The binder, an antibody Fv, covers a surface made mostly of β-strands on a carbon storage regulator from Planctomycetaceae. Aromatic and methionine side chains lie there among charged ones, beside a loop bearing a phenylalanine and an asparagine.

Target sequence: MGWIRKESALLVLSRKTGESLLINDFQVTVGWIRFNKVQLVVSGVGDMLPVKQMLYMNEKIKVTTEIEIVVVNIRDEKVRVGITAPPGTAIQRL

Starting design: VH: QVQLQESGPGLVEPSGTLSLTCAVSGGSISPLQSWTWVRQTPGTGLEWIGEINGLGITDYNPSLKSRVTISVDKSKNQFSLKLSSVIAADTAAYYCARTGDDGPAIAYWGQGTLVTVSS VL: DIQMTQSPSSLSASVGDRVSITCRASQNIYIDVNWYQQKPGKAPKLLINAASKLQSGVPSRVSGSGSGTDFTLTISSLQSEDFATYYCQQDFTFPYTFGQGTKVEIK

Here is the predicted structure of the unmutated complex.
């Protein structure tokens, strides 16, 4: 199931290791999860190489200048990610 | 398979700057992993110096933070270590390294290079 | 900084022996411990990450266990290539820190 952003409010979703989100044409995959940190892998469009980034809780990564992902919480082998994005952004669990 | 090779002067004078380069082959340095420096002294073991990721974000051992700089040159597929104001205790084997794919563990290591601080 | 304390500092063993090396963290690090093997003149080699996850190419006689503060590396039937120095290392938080090492020698 997917979402179209109506507002710039924070959307919070849970993902397990190996699971992905599609944010417009960007795929964000959870690489691995530890108690206090996670690896996110961002795959983009065009010539962009995938970006792997280790993030502690409350740290963020910019997918674009307008799209941001924050690690909100890690619990029970799941990461909760917060997505801030402009209106009209399509977000889908994969 | 990713291969790493350290290079640089093996002898540095006290109060000088230790400067090493790690050449990466068999894979690209940008933008994917943490690239790490570790040193080892005879009898005292292994010490993590710090790391840099493909975005240029660094994390340093607080014990060395005031004297250490780690940098990336993506065009040469290299990353580097500078340690300023060196003393005898900085004599060590220096390793460049890269983290693995399933955690921050250090999966790929160069062969190491001995740097001696001596007049 | 999180201190990692290994024991024993050295041990002597014969081919076929079961050996165990312990590592204690100065605080809870959950499962965030790695084990490395180092032979003279060589770089460390990663054996185990996340306390128990065996790296590719590492023989199944090598295993890791533990969580919290107490961790164990076990070699169930020692082989000639296993005589080396072993290090634990925490990757829970910066700075990452190593144990002092355990030398496994031929008896």

Numbering is sequential along each chain. The structures here are models, so read every effect on binding as a prediction, not a measurement.

At the outset, heavy-chain Pro31 and Leu32 rest on target Val51, while heavy-chain Pro104 lies against target Trp32, Lys37 and Met54. The light chain contributes aromatic and acidic side chains. Each trial is compared with the incumbent, the best design so far.

The first trial, light-chain D91L, gives a predicted loss. Asp91 hydrogen-bonds to target Lys37 through a backbone group, whereas the leucine variant cannot be placed reliably on the target. A greasy side chain probably suits this basic neighborhood poorly.

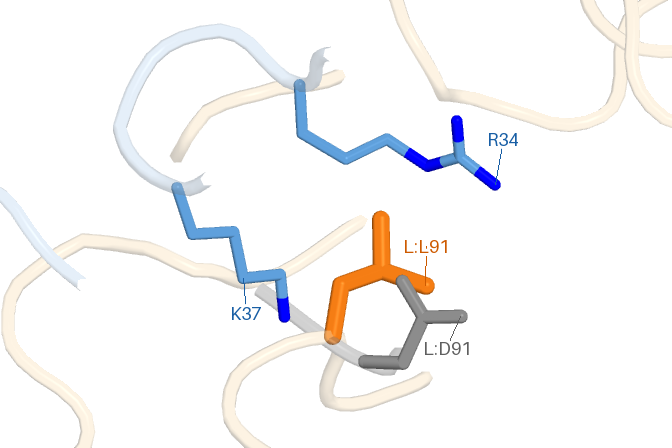
Light-chain D91L near target Arg34 and Lys37, with the old side chain gray, the new one orange and target residues blue. Throughout, dashed lines are the polar contacts of just the one model drawn; some don't hold up in repeat predictions, and the text doesn't count them.

Light-chain F94E is predicted to impair binding. Phe94 lies against target Met54 and Tyr56, and with glutamate the model finds no convincing arrangement. Exchanging a ring for a carboxylate likely sacrifices nonpolar packing.

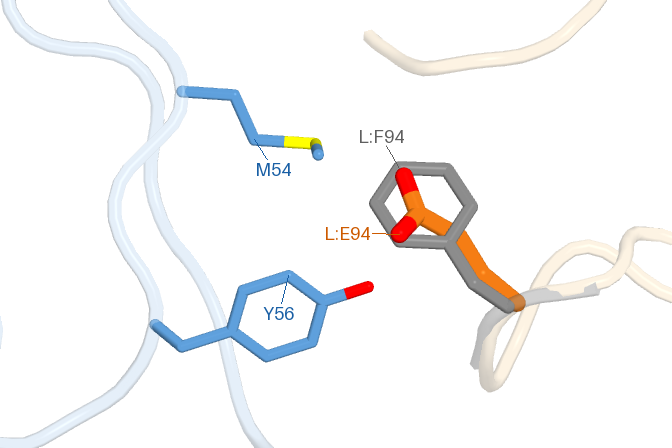
Light-chain F94E, laid onto the earlier pose, with target Met54 and Tyr56.

With heavy-chain D59K, predicted affinity is much higher. Asp59 has no consistent partner, but lysine forms a salt bridge with target Glu59. Reversing the charge plausibly turns repulsion into attraction, and this design becomes the incumbent.

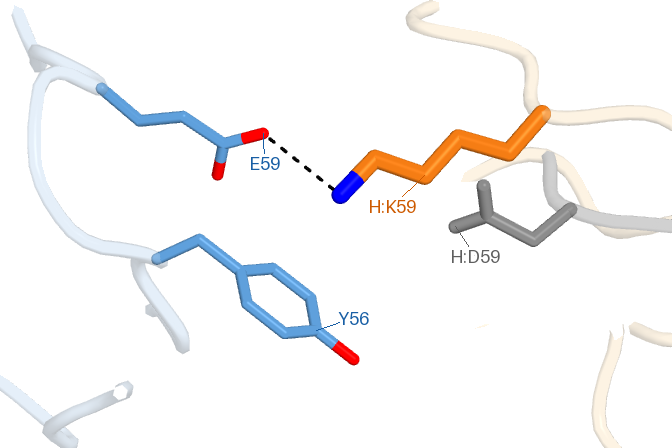
Heavy-chain D59K with target Tyr56 and Glu59.

The next trial combines heavy-chain L55S, D101S and D102G with light-chain Y96K, for a predicted gain. The binder shifts on the target. In the heavy chain, Asp102 only grazes target Trp32 and Arg34, whereas Gly102 makes backbone hydrogen bonds with target Gln39 and Lys52, perhaps because glycine lets the loop approach closely. Positions 55 and 101 remain marginal, now near target Ile61 and Lys62, and Gln39 and Lys52, respectively.

In the light chain, Lys96 gives up the tyrosine's hydrogen bond to target Tyr56, while Asp91 gains a backbone hydrogen bond there. Light-chain Asp32 loses packing against target Arg34, and light-chain Phe92 loses its hydrogen bond to target Lys37; heavy-chain Leu32 gains packing on target Ile61. All four substitutions carry forward, though none can be credited alone.

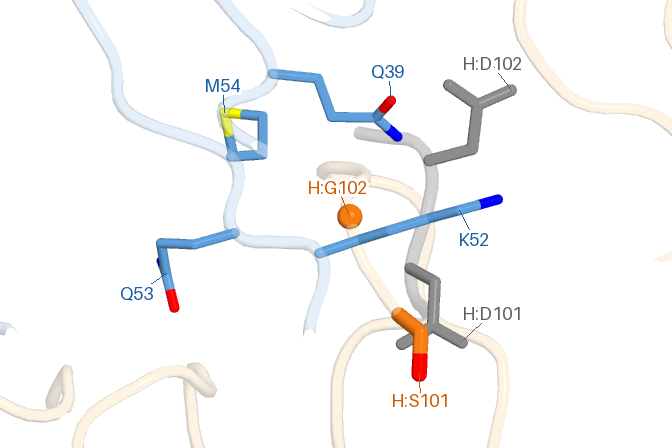
Heavy-chain D102G and D101S, with the old binder laid onto the new pose, near target Gln39, Lys52, Gln53 and Met54.

Light-chain D32S brings a large predicted loss. Asp32 forms salt bridges with target Arg34 and Lys37, and the serine variant has no dependable docking arrangement. A short, neutral hydroxyl presumably cannot replace the carboxylate beside these positive charges.

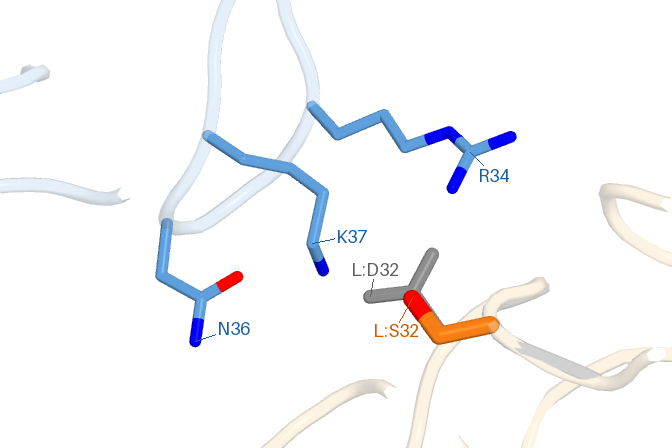
Light-chain D32S, laid onto the earlier pose, with target Arg34, Asn36 and Lys37.

Predicted affinity is lower with light-chain F94R. Arginine keeps the phenylalanine's packing against target Tyr56 and adds a salt bridge to target Glu59. Heavy-chain Gln33 and Ile57 also pick up contacts with target Gln53 and Lys60, respectively. However, heavy-chain Lys59 loses its bridge to Glu59, and light-chain Asp91 loses one to target Arg34. The arginine may simply compete for an acid that already has a partner.

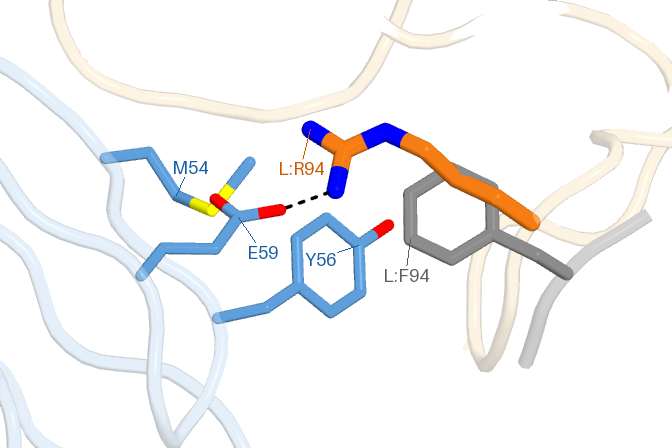
Light-chain F94R with target Met54, Tyr56 and Glu59.

Light-chain Y30R leaves predicted affinity essentially unchanged. Tyrosine and arginine both lie against target Phe35, suggesting that arginine's long chain and flat tip can stand in for a ring. The incumbent keeps tyrosine.

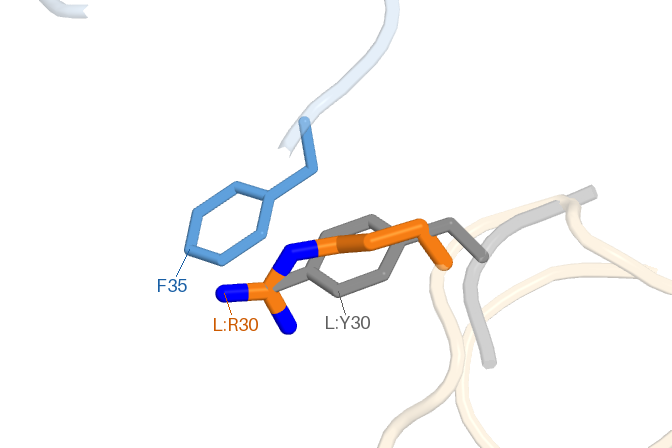
Light-chain Y30R with target Phe35.

Light-chain F92W is predicted to destabilize the complex. Like phenylalanine, tryptophan packs against target Phe35 and Asn36 and retains the backbone hydrogen bond to Asn36. The contacts do not explain the difference, though the larger ring may fit less comfortably.

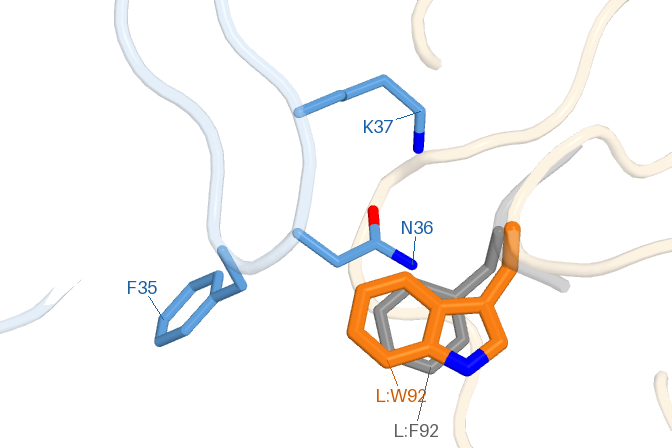
Light-chain F92W with target Phe35, Asn36 and Lys37.

Together, heavy-chain P104D and light-chain Y30N, N49Y and F94V are predicted to impair binding severely. In the incumbent, Pro104 nestles against target Trp32, Lys37, Met54 and Tyr56. Tyr30 and Phe94 meet target Phe35 and Tyr56, respectively, and framework residue Asn49 just brushes target Arg34. The variant's placement is too uncertain to read contacts from. Putting a charge on a largely nonpolar patch while removing rings could be costly, but the trial cannot apportion blame.

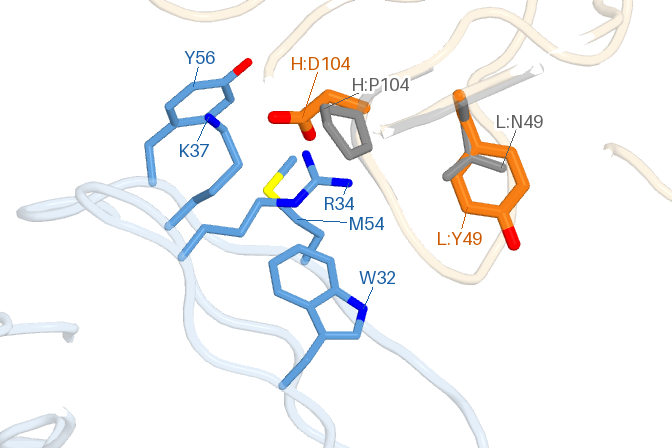
Heavy-chain P104D and light-chain N49Y, laid onto the earlier pose, with target Trp32, Arg34, Lys37, Met54 and Tyr56.

Heavy-chain G54L makes no appreciable difference to predicted binding. Neither glycine nor leucine holds a contact with the target, so the added bulk apparently goes unused.

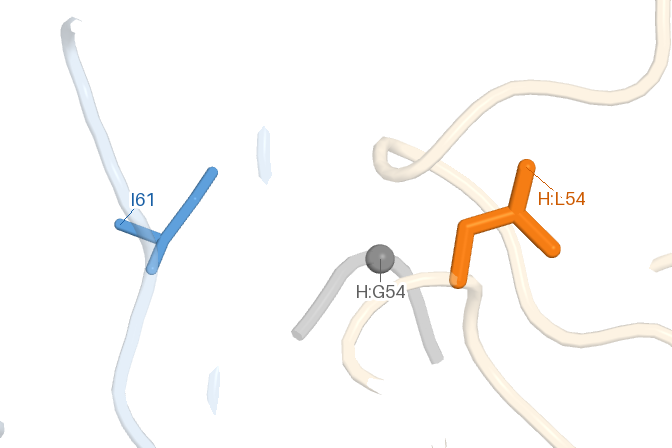
Heavy-chain G54L near target Ile61.

Predicted affinity also holds steady with heavy-chain S101T. Both small hydroxyl side chains only skim target Gln39 and Lys52, and the extra methyl group seems to add little. Serine stays.

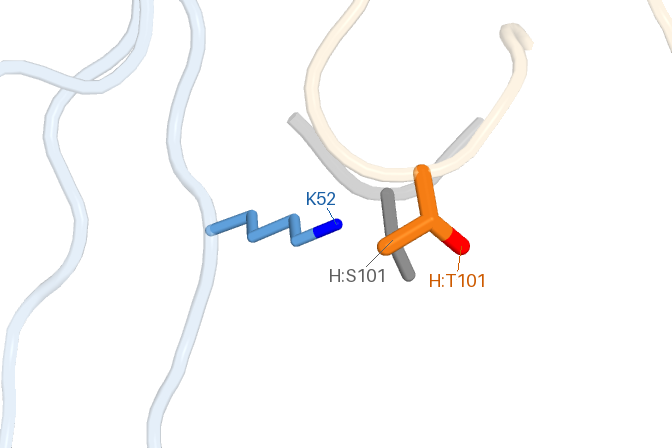
Heavy-chain S101T near target Lys52.

Heavy-chain G54S is neutral for predicted binding. Serine just reaches target Ile61, while heavy-chain Leu32 loses its packing there and light-chain Asp91 loses its salt bridge to target Arg34. Taken with the leucine trial, this suggests a tolerant position, and the incumbent retains glycine.

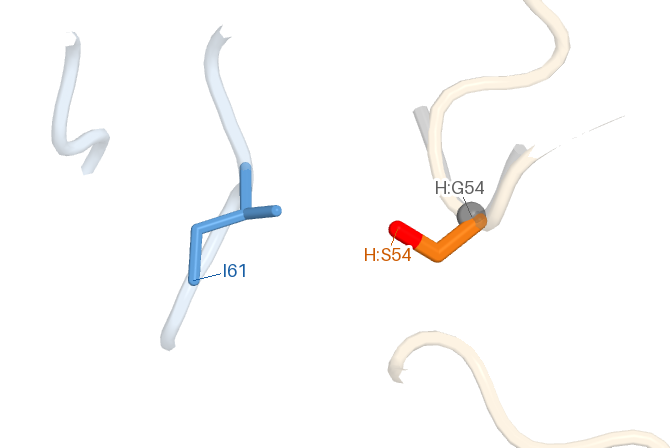
Heavy-chain G54S near target Ile61.

Heavy-chain G103L is predicted to stabilize the complex. Glycine makes only glancing contact with target Trp32 and Met54; leucine's contact is also light, but extends to target Gln39. Leucine might cover a little nonpolar surface or restrict the loop's motion, although such faint contacts do not settle the cause. This design becomes the incumbent.

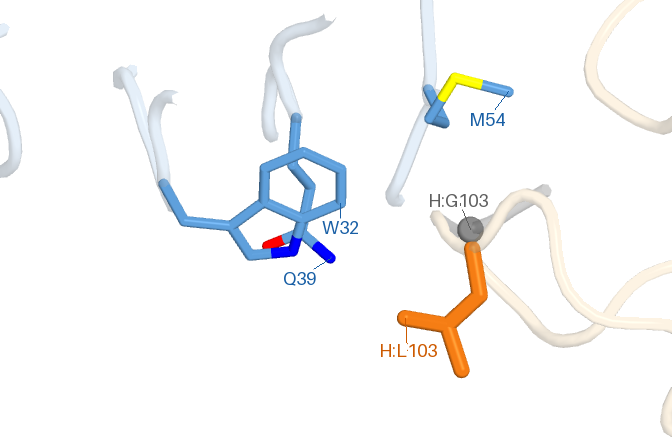
Heavy-chain G103L with target Trp32, Gln39 and Met54.

With light-chain Y30W, predicted affinity is about the same. Tryptophan rests on target Phe35 as tyrosine does, and heavy-chain Gly102 regains a backbone-to-backbone hydrogen bond with target Lys52. As with arginine, a different large side chain seems to serve equally well, and tyrosine remains.

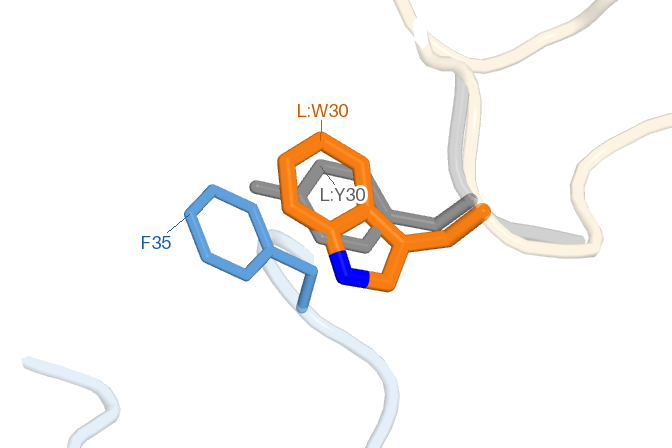
Light-chain Y30W with target Phe35.

Heavy-chain S55L, restoring the starting residue, yields neither a predicted gain nor a loss. Serine grazes target Lys60 and Ile61, whereas leucine packs against target Lys60 and Lys62, and heavy-chain Leu32 adds a backbone hydrogen bond to target Gln53. Additional contacts need not improve a design, and serine is kept.

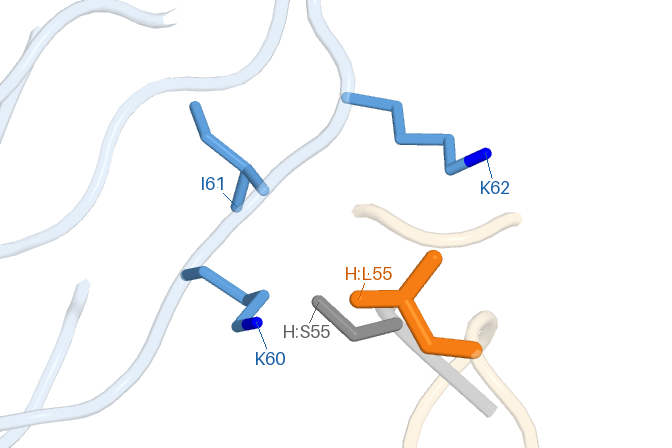
Heavy-chain S55L with target Lys60, Ile61 and Lys62.

The best design overall carries heavy-chain L55S, D59K, D101S, D102G and G103L with light-chain Y96K. Its interface is modeled with confidence, and its predicted affinity is much higher than that of the starting design.

Final design: VH: QVQLQESGPGLVEPSGTLSLTCAVSGGSISPLQSWTWVRQTPGTGLEWIGEINGSGITKYNPSLKSRVTISVDKSKNQFSLKLSSVIAADTAAYYCARTGSGLPAIAYWGQGTLVTVSS VL: DIQMTQSPSSLSASVGDRVSITCRASQNIYIDVNWYQQKPGKAPKLLINAASKLQSGVPSRVSGSGSGTDFTLTISSLQSEDFATYYCQQDFTFPKTFGQGTKVEIK

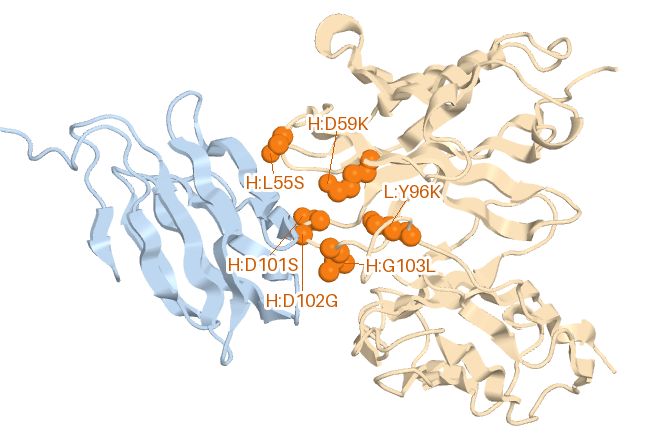
The final complex, with the target pale blue, the binder pale orange and side chains that differ from the start as orange spheres.

For this target, the predictions favor matched charges around a packed, largely nonpolar patch. Light-chain Asp32 and Asp91 answer target Arg34 and Lys37, and heavy-chain Lys59 answers target Glu59. They favor phenylalanine at light-chain 92, against target Phe35 and Asn36, and at light-chain 94, against target Tyr56. Light-chain 30 accepts tyrosine, tryptophan or arginine on target Phe35.

The favored heavy-chain loop has Gly102 hydrogen-bonded to target Gln39, leucine at 103, and Pro104 against target Trp32, Lys37 and Met54, though the glycine and proline are never tested alone. Heavy-chain Leu32 adds packing on target Val51 and Gln53, while heavy-chain positions 54, 55 and 101 tolerate the alternatives tried. The predictions argue against removing either light-chain aspartate, enlarging the ring at light-chain 92, or placing a charge of either sign at light-chain 94.